# Reading side-chain changes in a minibinder against a PaaI family thioesterase

The target is a PaaI family thioesterase from Niveispirillum.

Target sequence: MHVIIHDEPMTSGAWGPVETADHFAQMVGPLSMLVMPGNPEEPVRIGFRVEEKHCNKLGGCHGGMLGTVLDLALGYVANFARQEEGTPTISLSVDFLRPAPAGTWIESRCRLIETTRRMIFVDGLLICRQGTVARGNAIYRRPSRNG

Starting binder sequence: GKIPKKERKKLIKQIKKDIQELREVADPKKFNPKKYKKFMKKAFKRWKKVVKKLDNPDAKGLYNYAKNSKLYMVQARVFFALLYTLEQLLKAQE

In silico complex, binder last:
């Protein structure tokens, strides 16, 4: 059955485009962002609709694309929660749990786990209406105290 | 509260203009702190009145979050979210 899927966002609110100078994020976009000021543990969610350009030959969203979106979402949660500059990813681990065909709307569910002097630990999910598409965790280096 | 239709159209035009300028001044490759701060000071002043008049919890929350953000990249991202939210709210006031 080839049905055009046009899921609605699962989180209520004013989703808007991710505004970024990051050319890779622009190329794989459009990506959407929802800021939640009343949720200090998860102040931001990233969402996107799977398009044909994101899909592997099996018809589901490519693991590389899911990894890219999860890295962005985990990084944004770290940035928003800490009010710190983006830093290089030290580690990103992703498990792929469910295929997401073109038309599927995917949202992040991410959280800050722990902050040490030099590192930020975050984990999260990418979910769709049918369930969890991917799960993962990341470690980011904290910026030096330069100033 | 409700904003007259003619004023809503002007505000939506200004929102689009502010989105474009924010893209420019917040671009990390061309970042100039003086230009960024000058723009944001004007933009916060411009939208404070509209946020108060609309009396919408999401817009108020975003305005305050952006105002209190310490890192410019987070502030800019939250301000984009505010501008898109204001546009949606203004368009919803038929």
């Amino acid at each position: 059955m080839h049905v055009i899927i046009h899921d609605e966002p699962m989180t209520s609110g004013a989703w808007g485009p991710v505004e970024t100078a990051d050319h890779f994020a622009q190329m794989v976009g459009p990506l959407s962002m929802l800021v939640m000021p009343g949720n200090p543990e998860e102040p931001v969610r990233i969402g996107f609709r799977v398009e044909e350009k994101h899909c592997n030959k099996l018809g589901g969203c490519h693991g590389g694309m899911l990894g890219t979106v999860l890295d962005l979402a985990l990084g944004y949660v770290a940035n928003f929660a800490r009010q710190e500059e983006g830093t290089p990813t030290i580690s990103l681990s992703v498990d792929f749990l469910r295929p997401a065909p073109a038309g599927t709307w995917i949202e992040s569910r991410c959280r800050l786990i722990e902050t040490t002097r030099r590192m930020i630990f975050v984990d999260g999910l990418l979910i769709c209406r049918q369930g969890t598409v991917a799960r993962g965790n990341a470690i980011y280096r904290r910026p030096s105290r330069n100033g | 509260g409700k904003i007259p239709k003619k004023e809503r159209k002007k505000l939506i035009k200004q929102i689009k203009k502010d989105i474009q300028e924010l893209r420019e001044v917040a671009d990390p490759k061309k970042f100039n702190p003086k230009k960024y701060k000058k723009f944001m000071k004007k933009a916060f002043k411009r939208w404070k009145k509209v946020v108060k008049k609309l009396d919408n919890p999401d817009a108020k929350g975003l305005y305050n979050y952006a105002k209190n953000s310490k890192l410019y990249m987070v502030q800019a991202r939250v301000f984009f979210a505010l501008l898109y939210t204001l546009e949606q709210l203004l368009k919803a006031q038929e």

All structures and outcomes here are computed rather than measured, with each effect judged by comparing predicted interfaces.

## 1. L71->N and A81->Q

With L71->N and A81->Q, the binder is predicted to be tighter than the starting design. On binder helix 4, A81 touches only target V35. The longer glutamine also reaches target G16 and M33, and its amide hydrogen-bonds to the backbone of target G16 and P17. Binder loop residue N71 keeps leucine's contacts with target Q83, E84 and E85. Q81 is the likelier contributor, though it is not tested alone. Both changes enter the working design.

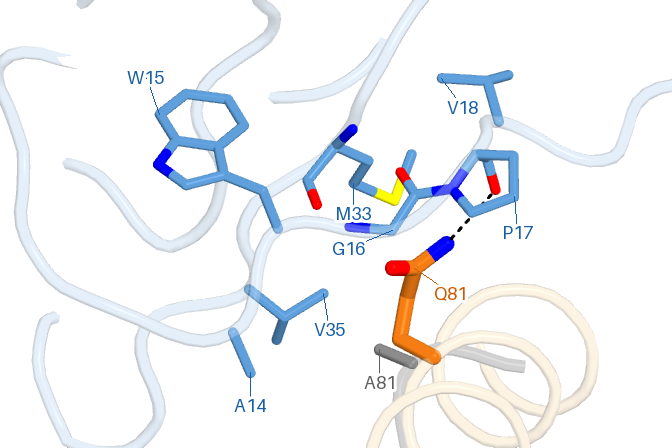
A81->Q near target G16, P17, M33 and V35, with the old side chain gray, the new one orange and target residues blue. Each close-up shows one of several predicted models, with close polar atoms joined by dashes; the text follows the consensus of the predictions, so the two can differ.

## 2. V74->E and Y84->H

V74->E and Y84->H send predicted binding sharply downward. On binder helix 4, V74 nestles against target N79, F80 and Q83, whereas glutamate retains only target F80, plausibly a poor neighbor for a charge. Binder H84 preserves tyrosine's hydrogen bond to target E19 but not its packing there. The working design stands.

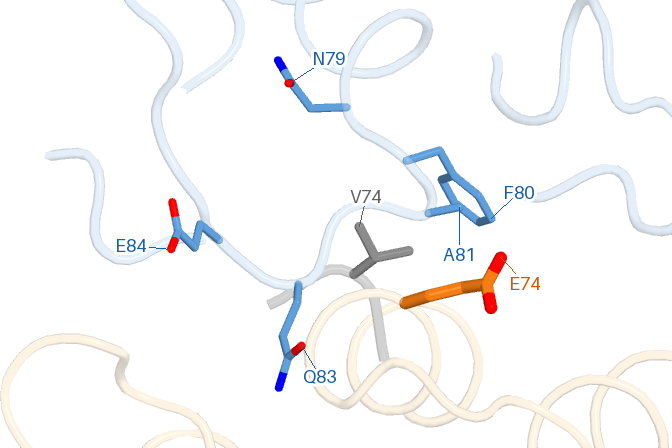
V74->E beside target N79, F80 and Q83.

## 3. N71->Y and Q81->F

If the binder takes on N71->Y and Q81->F, its engagement is expected to be impaired. Binder Y71 has the same partners as asparagine. F81 spreads onto target A14, W15 and L34 but cannot make glutamine's hydrogen bonds. Nearby, binder T85 leaves target A14 and binder Q88 loses its bond to the target W15 backbone, suggesting that the ring is too bulky. Neither change is kept.

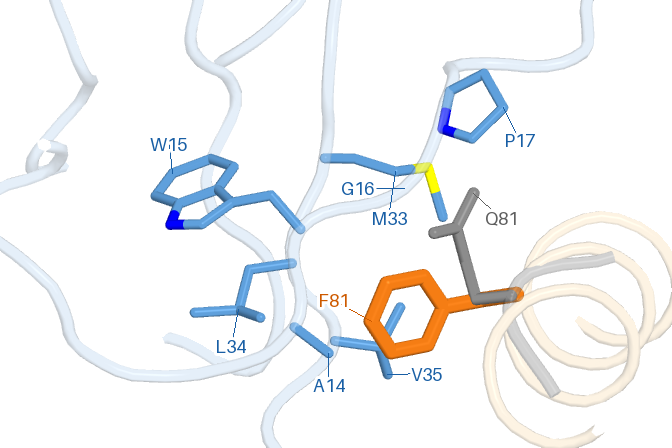
Q81->F among target A14, W15, G16, M33, L34 and V35.

## 4. L62->Q and Y84->L

In the presence of L62->Q and Y84->L, modelled binding appears diminished. Position 62, on binder helix 3, exchanges a hydrophobic contact with target V35 for contact with P37. Binder L84 gives up tyrosine's packing against target P17 and E19 and has no group to hydrogen-bond with the carboxylate. Either loss could matter, and both changes are dropped.

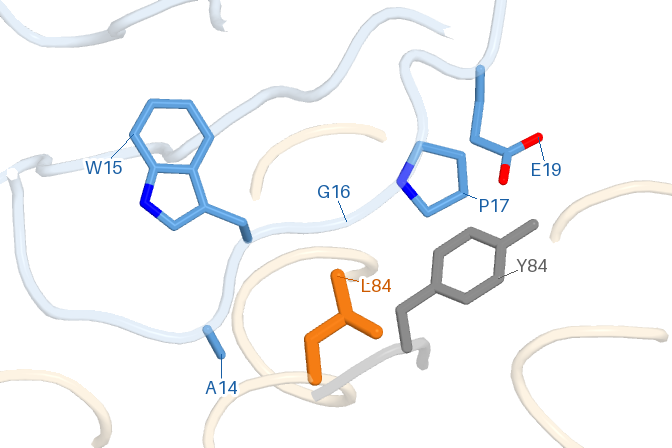
Y84->L near target G16, P17 and E19.

## 5. Y65->D and R77->Q

Y65->D with R77->Q gives a binder predicted to be looser than the working design. On binder helix 3, Y65 touches target P37 and F80, but aspartate loses the aromatic partner. On helix 4, Q77 trades arginine's salt bridge with target E85 for a hydrogen bond to the target E19 backbone. Binder Q81 also loses its backbone hydrogen bonds, leaving several possible causes. The working design is unchanged.

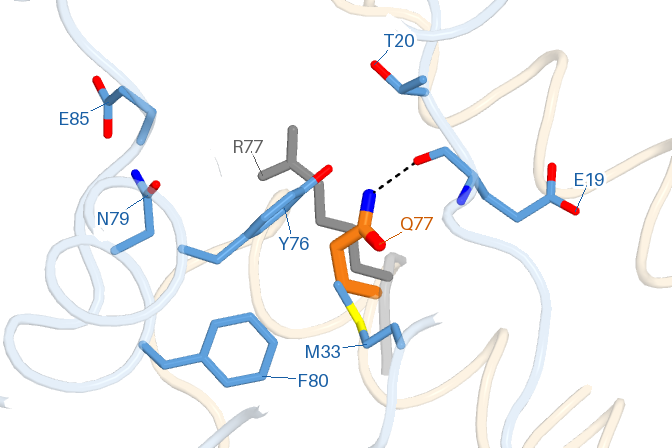
R77->Q with target E19, Y76, F80 and E85.

## 6. D27->F and R77->Q

For D27->F and R77->Q, the predicted direction of binding is upward. Binder loop residue D27 only grazes target A21, while phenylalanine lies along target E19, T20 and A21. Binder Q77 again bonds to the target E19 backbone, and this time binder Q81 keeps its bonds. Since R77->Q appears in both variants, Y65->D becomes the likelier liability in variant 5. F27 and Q77 are carried forward.

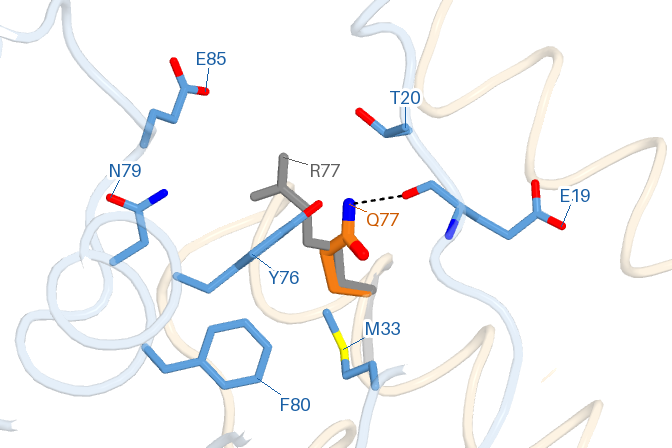
R77->Q amid target E19, T20, Y76, F80 and E85.

## 7. R23->E and Q81->R

Should the binder adopt R23->E and Q81->R, its engagement is predicted to suffer greatly. On binder helix 1, R23 forms a salt bridge with target E19, and glutamate puts a like charge there instead. Binder R81 keeps glutamine's packing but bonds to the backbone of target M33 rather than G16 and P17. Charge repulsion is a natural explanation, though the longer residue at 81 may contribute. Neither is retained.

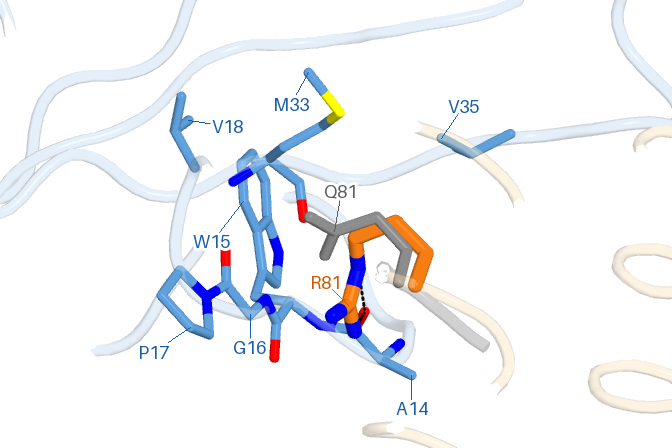
Q81->R near target G16, P17, M33 and V35.

## 8. N71->Y and Q81->L

With N71->Y and Q81->L present, computed binding appears essentially unaffected. Binder Y71 adds contact with target E85. L81 loses glutamine's hydrogen bonds yet still fits against target G16, M33 and V35. Set beside variant 3, which also carries Y71, this suggests that moderate size matters more at binder position 81 than hydrogen bonding. The working design keeps N71 and Q81.

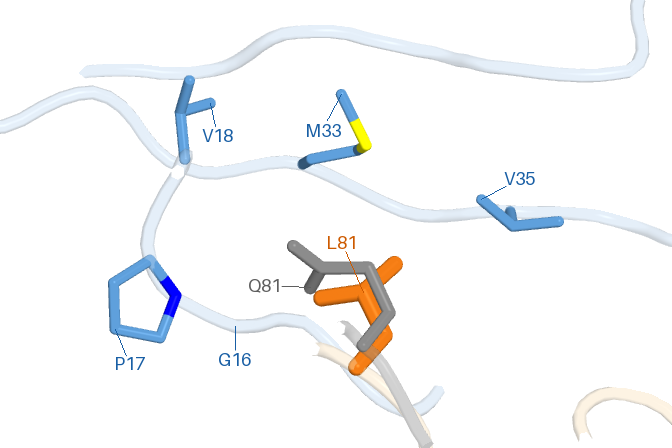
Q81->L beside target G16, M33 and V35.

## 9. L62->Y and V74->M

With L62->Y and V74->M, the binder is expected to be much looser than the working design. Binder Y62 adds target P37 and a hydrogen bond to the target V35 backbone, while M74 keeps valine's partners. However, binder Y65 leaves target F80, and binder N71 loses its backbone bond to target Q83. The larger side chains may be displacing their neighbors, and neither is kept.

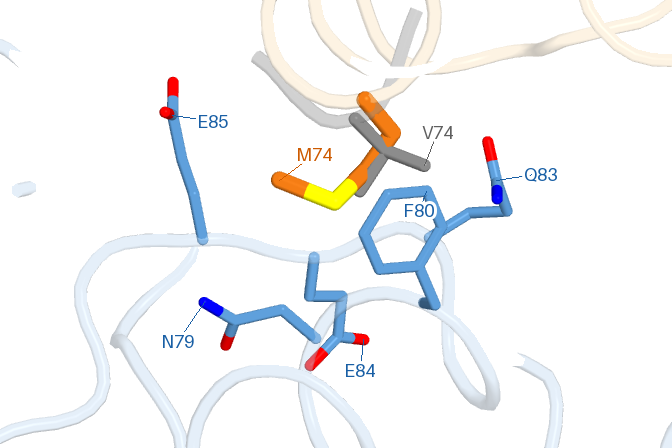
V74->M against target N79, F80 and Q83.

## 10. F27->D and Y84->H

F27->D and Y84->H move predicted binding in no clear direction. Binder D27 loses the ring's contacts with target E19, T20 and A21, while H84 reproduces tyrosine's interactions with target P17 and E19. Unless the changes offset each other, F27 is dispensable and histidine is a fair substitute, which casts suspicion on V74->E in variant 2. The working design stays as it is.

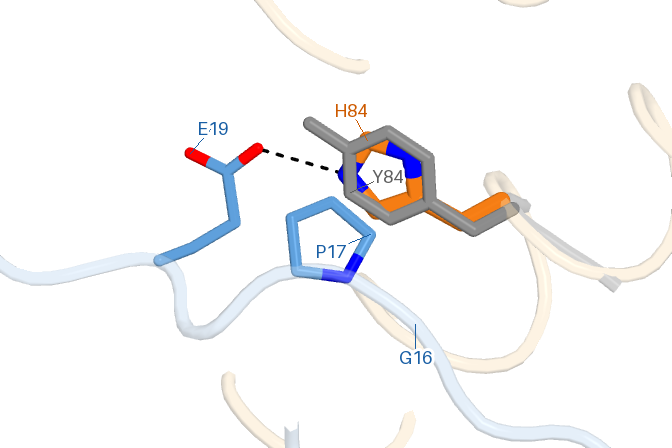
Y84->H next to target G16, P17 and E19.

## 11. F80->L and Q81->A

If the binder takes on F80->L and Q81->A, its modelled engagement is severely impaired. On binder helix 4, L80 still touches target E19, but binder Y84 stops packing there. Binder A81 retreats to target V35 alone, abandoning G16, P17 and M33. Both smaller side chains probably leave the interface underfilled, and both are discarded.

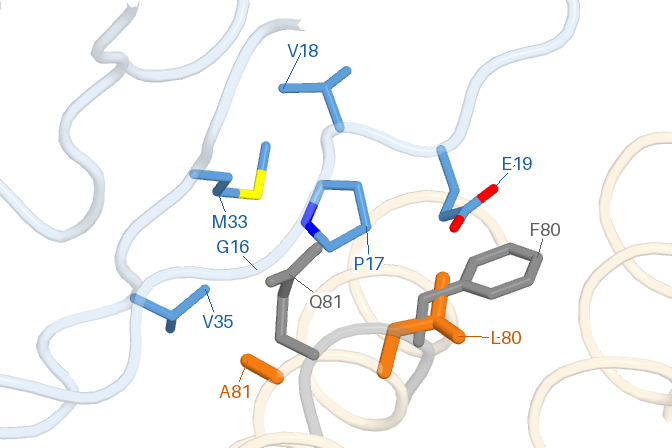
Q81->A and F80->L with target G16, P17, E19, M33 and V35.

## 12. Y84->H and T85->H

In the presence of Y84->H and T85->H, predicted binding appears enhanced. These neighbors on binder helix 4 keep their partners: H84 rests against target P17 and E19 and hydrogen-bonds to the latter, while H85 touches target A14 as threonine does. The contacts therefore do not explain the gain. Both histidines join the working design.

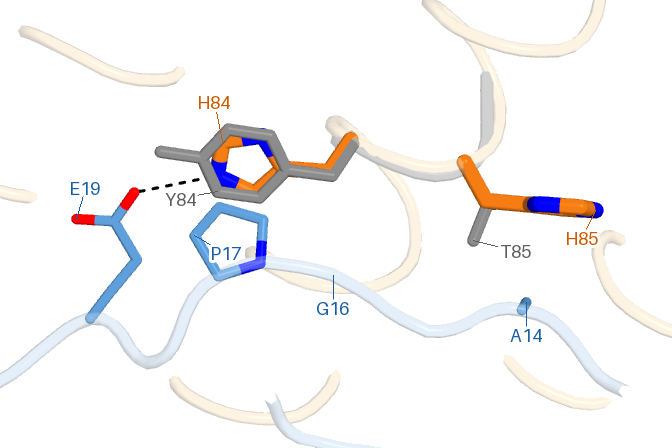
Y84->H and T85->H along target A14, G16, P17 and E19.

## 13. S69->T and K70->R

S69->T and K70->R leave predicted binding on par with the working design. In this binder loop, position 69 only brushes target Q83 with either side chain. Binder R70 loses the backbone hydrogen bond that K70 makes to target Q83, suggesting that this bond alone matters little. Neither change is adopted.

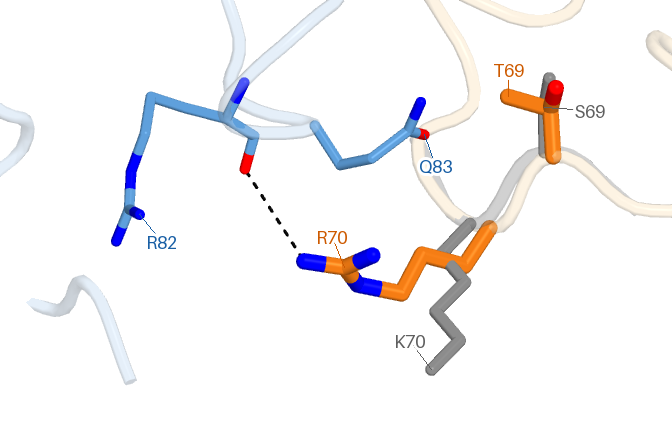
K70->R and S69->T near target R82 and Q83.

## 14. N71->Q and H84->L

With N71->Q and H84->L, computed binding turns steeply downward. Binder Q71 keeps asparagine's contacts and adds target E85. Binder L84 still touches target P17 but loses E19 entirely, and binder Q88 lets go of the target W15 backbone. Together with variant 4, this suggests that position 84 needs a hydrogen-bond donor for target E19. Both changes are set aside.

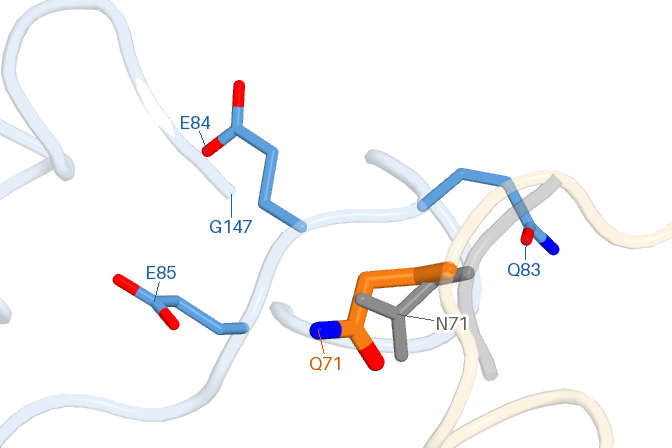
N71->Q beside target Q83, E84 and E85.

## 15. D58->Q and K70->S

If the binder acquires D58->Q and K70->S, its engagement is expected to be preserved. On binder helix 3, D58 leans on target A14, whereas glutamine touches target G13 and bonds to the A14 backbone, with no evident net benefit. Binder S70 keeps the backbone bond to target Q83, which evidently does not require lysine. The working design retains D58 and K70.

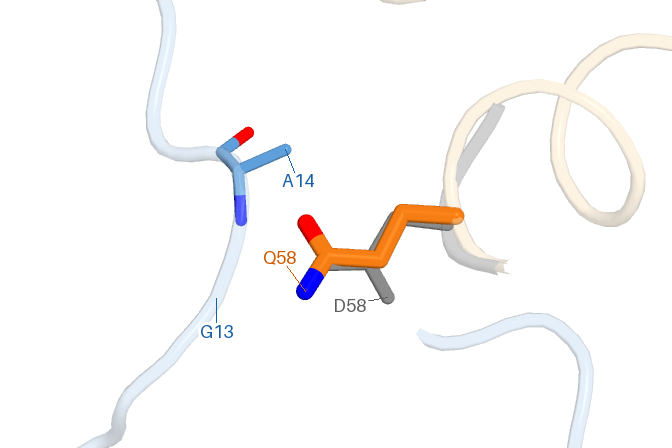
D58->Q by target G13 and A14.

## 16. I19->T and F80->I

With I19->T and F80->I in the binder, modelled binding appears greatly diminished. Position 19, on helix 1, loses only a glancing contact with target E19. Binder I80 still touches that glutamate, but binder H84 and Q88 lose their hydrogen bonds to target E19 and W15, respectively. A branched side chain may seat helix 4 less well than the flat ring, although T19 could also disturb the binder's own packing. Neither is kept.

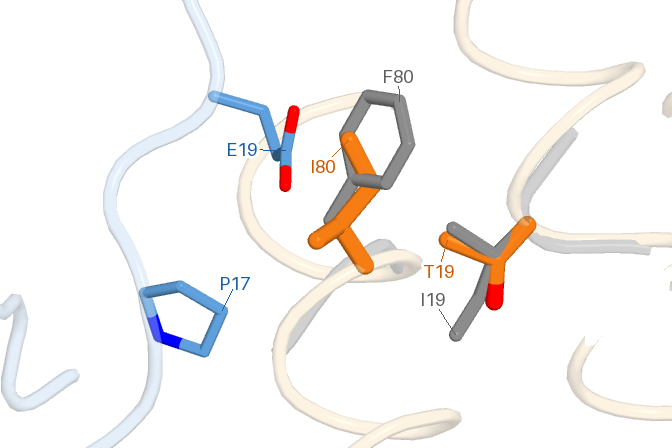
F80->I and I19->T near target P17 and E19.

## 17. S69->L and F80->Y

With S69->L and F80->Y, the binder is predicted to be looser than the working design. Binder L69, like serine, hardly meets target Q83, yet neighboring K70 and N71 both lose their backbone bonds to it. Binder Y80 lies against target E19 as phenylalanine does, gaining no hydrogen bond there. A shifted loop is a plausible cause, but the added hydroxyl cannot be excluded. The working design stands.

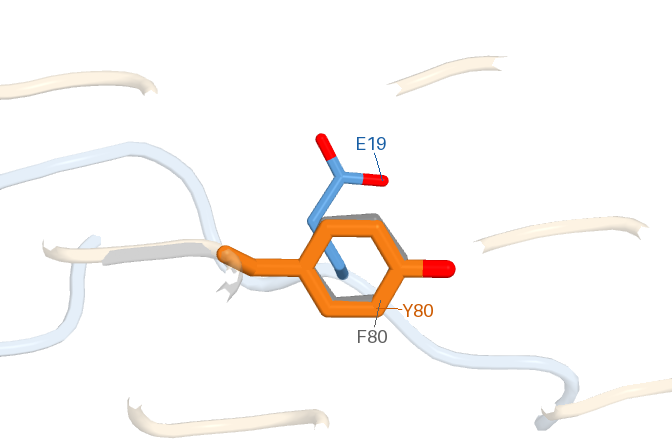
F80->Y beside target E19.

## The resulting design

The best design overall is variant 12, which carries D27->F, L71->N, R77->Q, A81->Q, Y84->H and T85->H. It is predicted to bind far better than the start, and its interface is modelled with confidence.

Final binder sequence: GKIPKKERKKLIKQIKKDIQELREVAFPKKFNPKKYKKFMKKAFKRWKKVVKKLDNPDAKGLYNYAKNSKNYMVQAQVFFQLLHHLEQLLKAQE

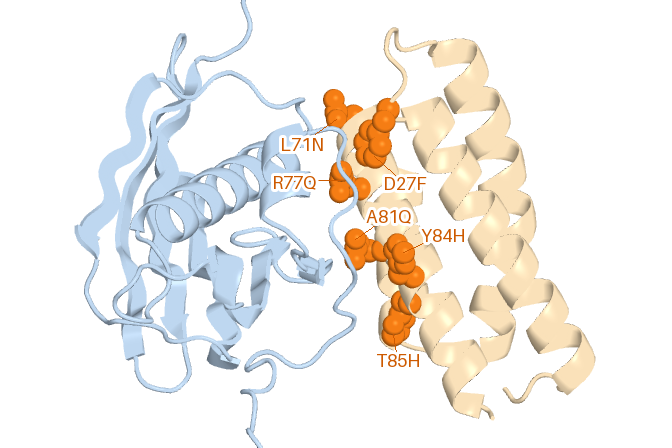
The whole final complex, with the target pale blue, the binder pale orange and side chains that differ from the start as orange spheres.

## What this target wants from a binder

Because changes come in pairs, single-position preferences are inferences. The predictions favor an interface carried by binder helix 4, with particular attention to target E19. Around that glutamate, they favor a positive charge at binder position 23, glutamine at 77 to reach its backbone, phenylalanine at 80, and a hydrogen-bonding ring at 84. Histidine at both 84 and 85 fares best, while binder F27 seems optional.

Against target G16, M33 and V35, they favor a medium-sized side chain at binder position 81, either glutamine or leucine. Across target V35, P37 and F80, they favor keeping binder L62, aromatic Y65 and compact V74. The binder loop at 70 and 71 tolerates some substitution, but every variant that loses the backbone bond from 71 to target Q83 fares worse.

The predictions argue against acidic residues at binder positions 23, 65 and 74, enlarging 62 and 74 together, aliphatic replacements at 80 or 84, and very small or very large residues at 81. They also discourage judging a side chain by its new contacts alone, since those can come at the expense of its neighbors.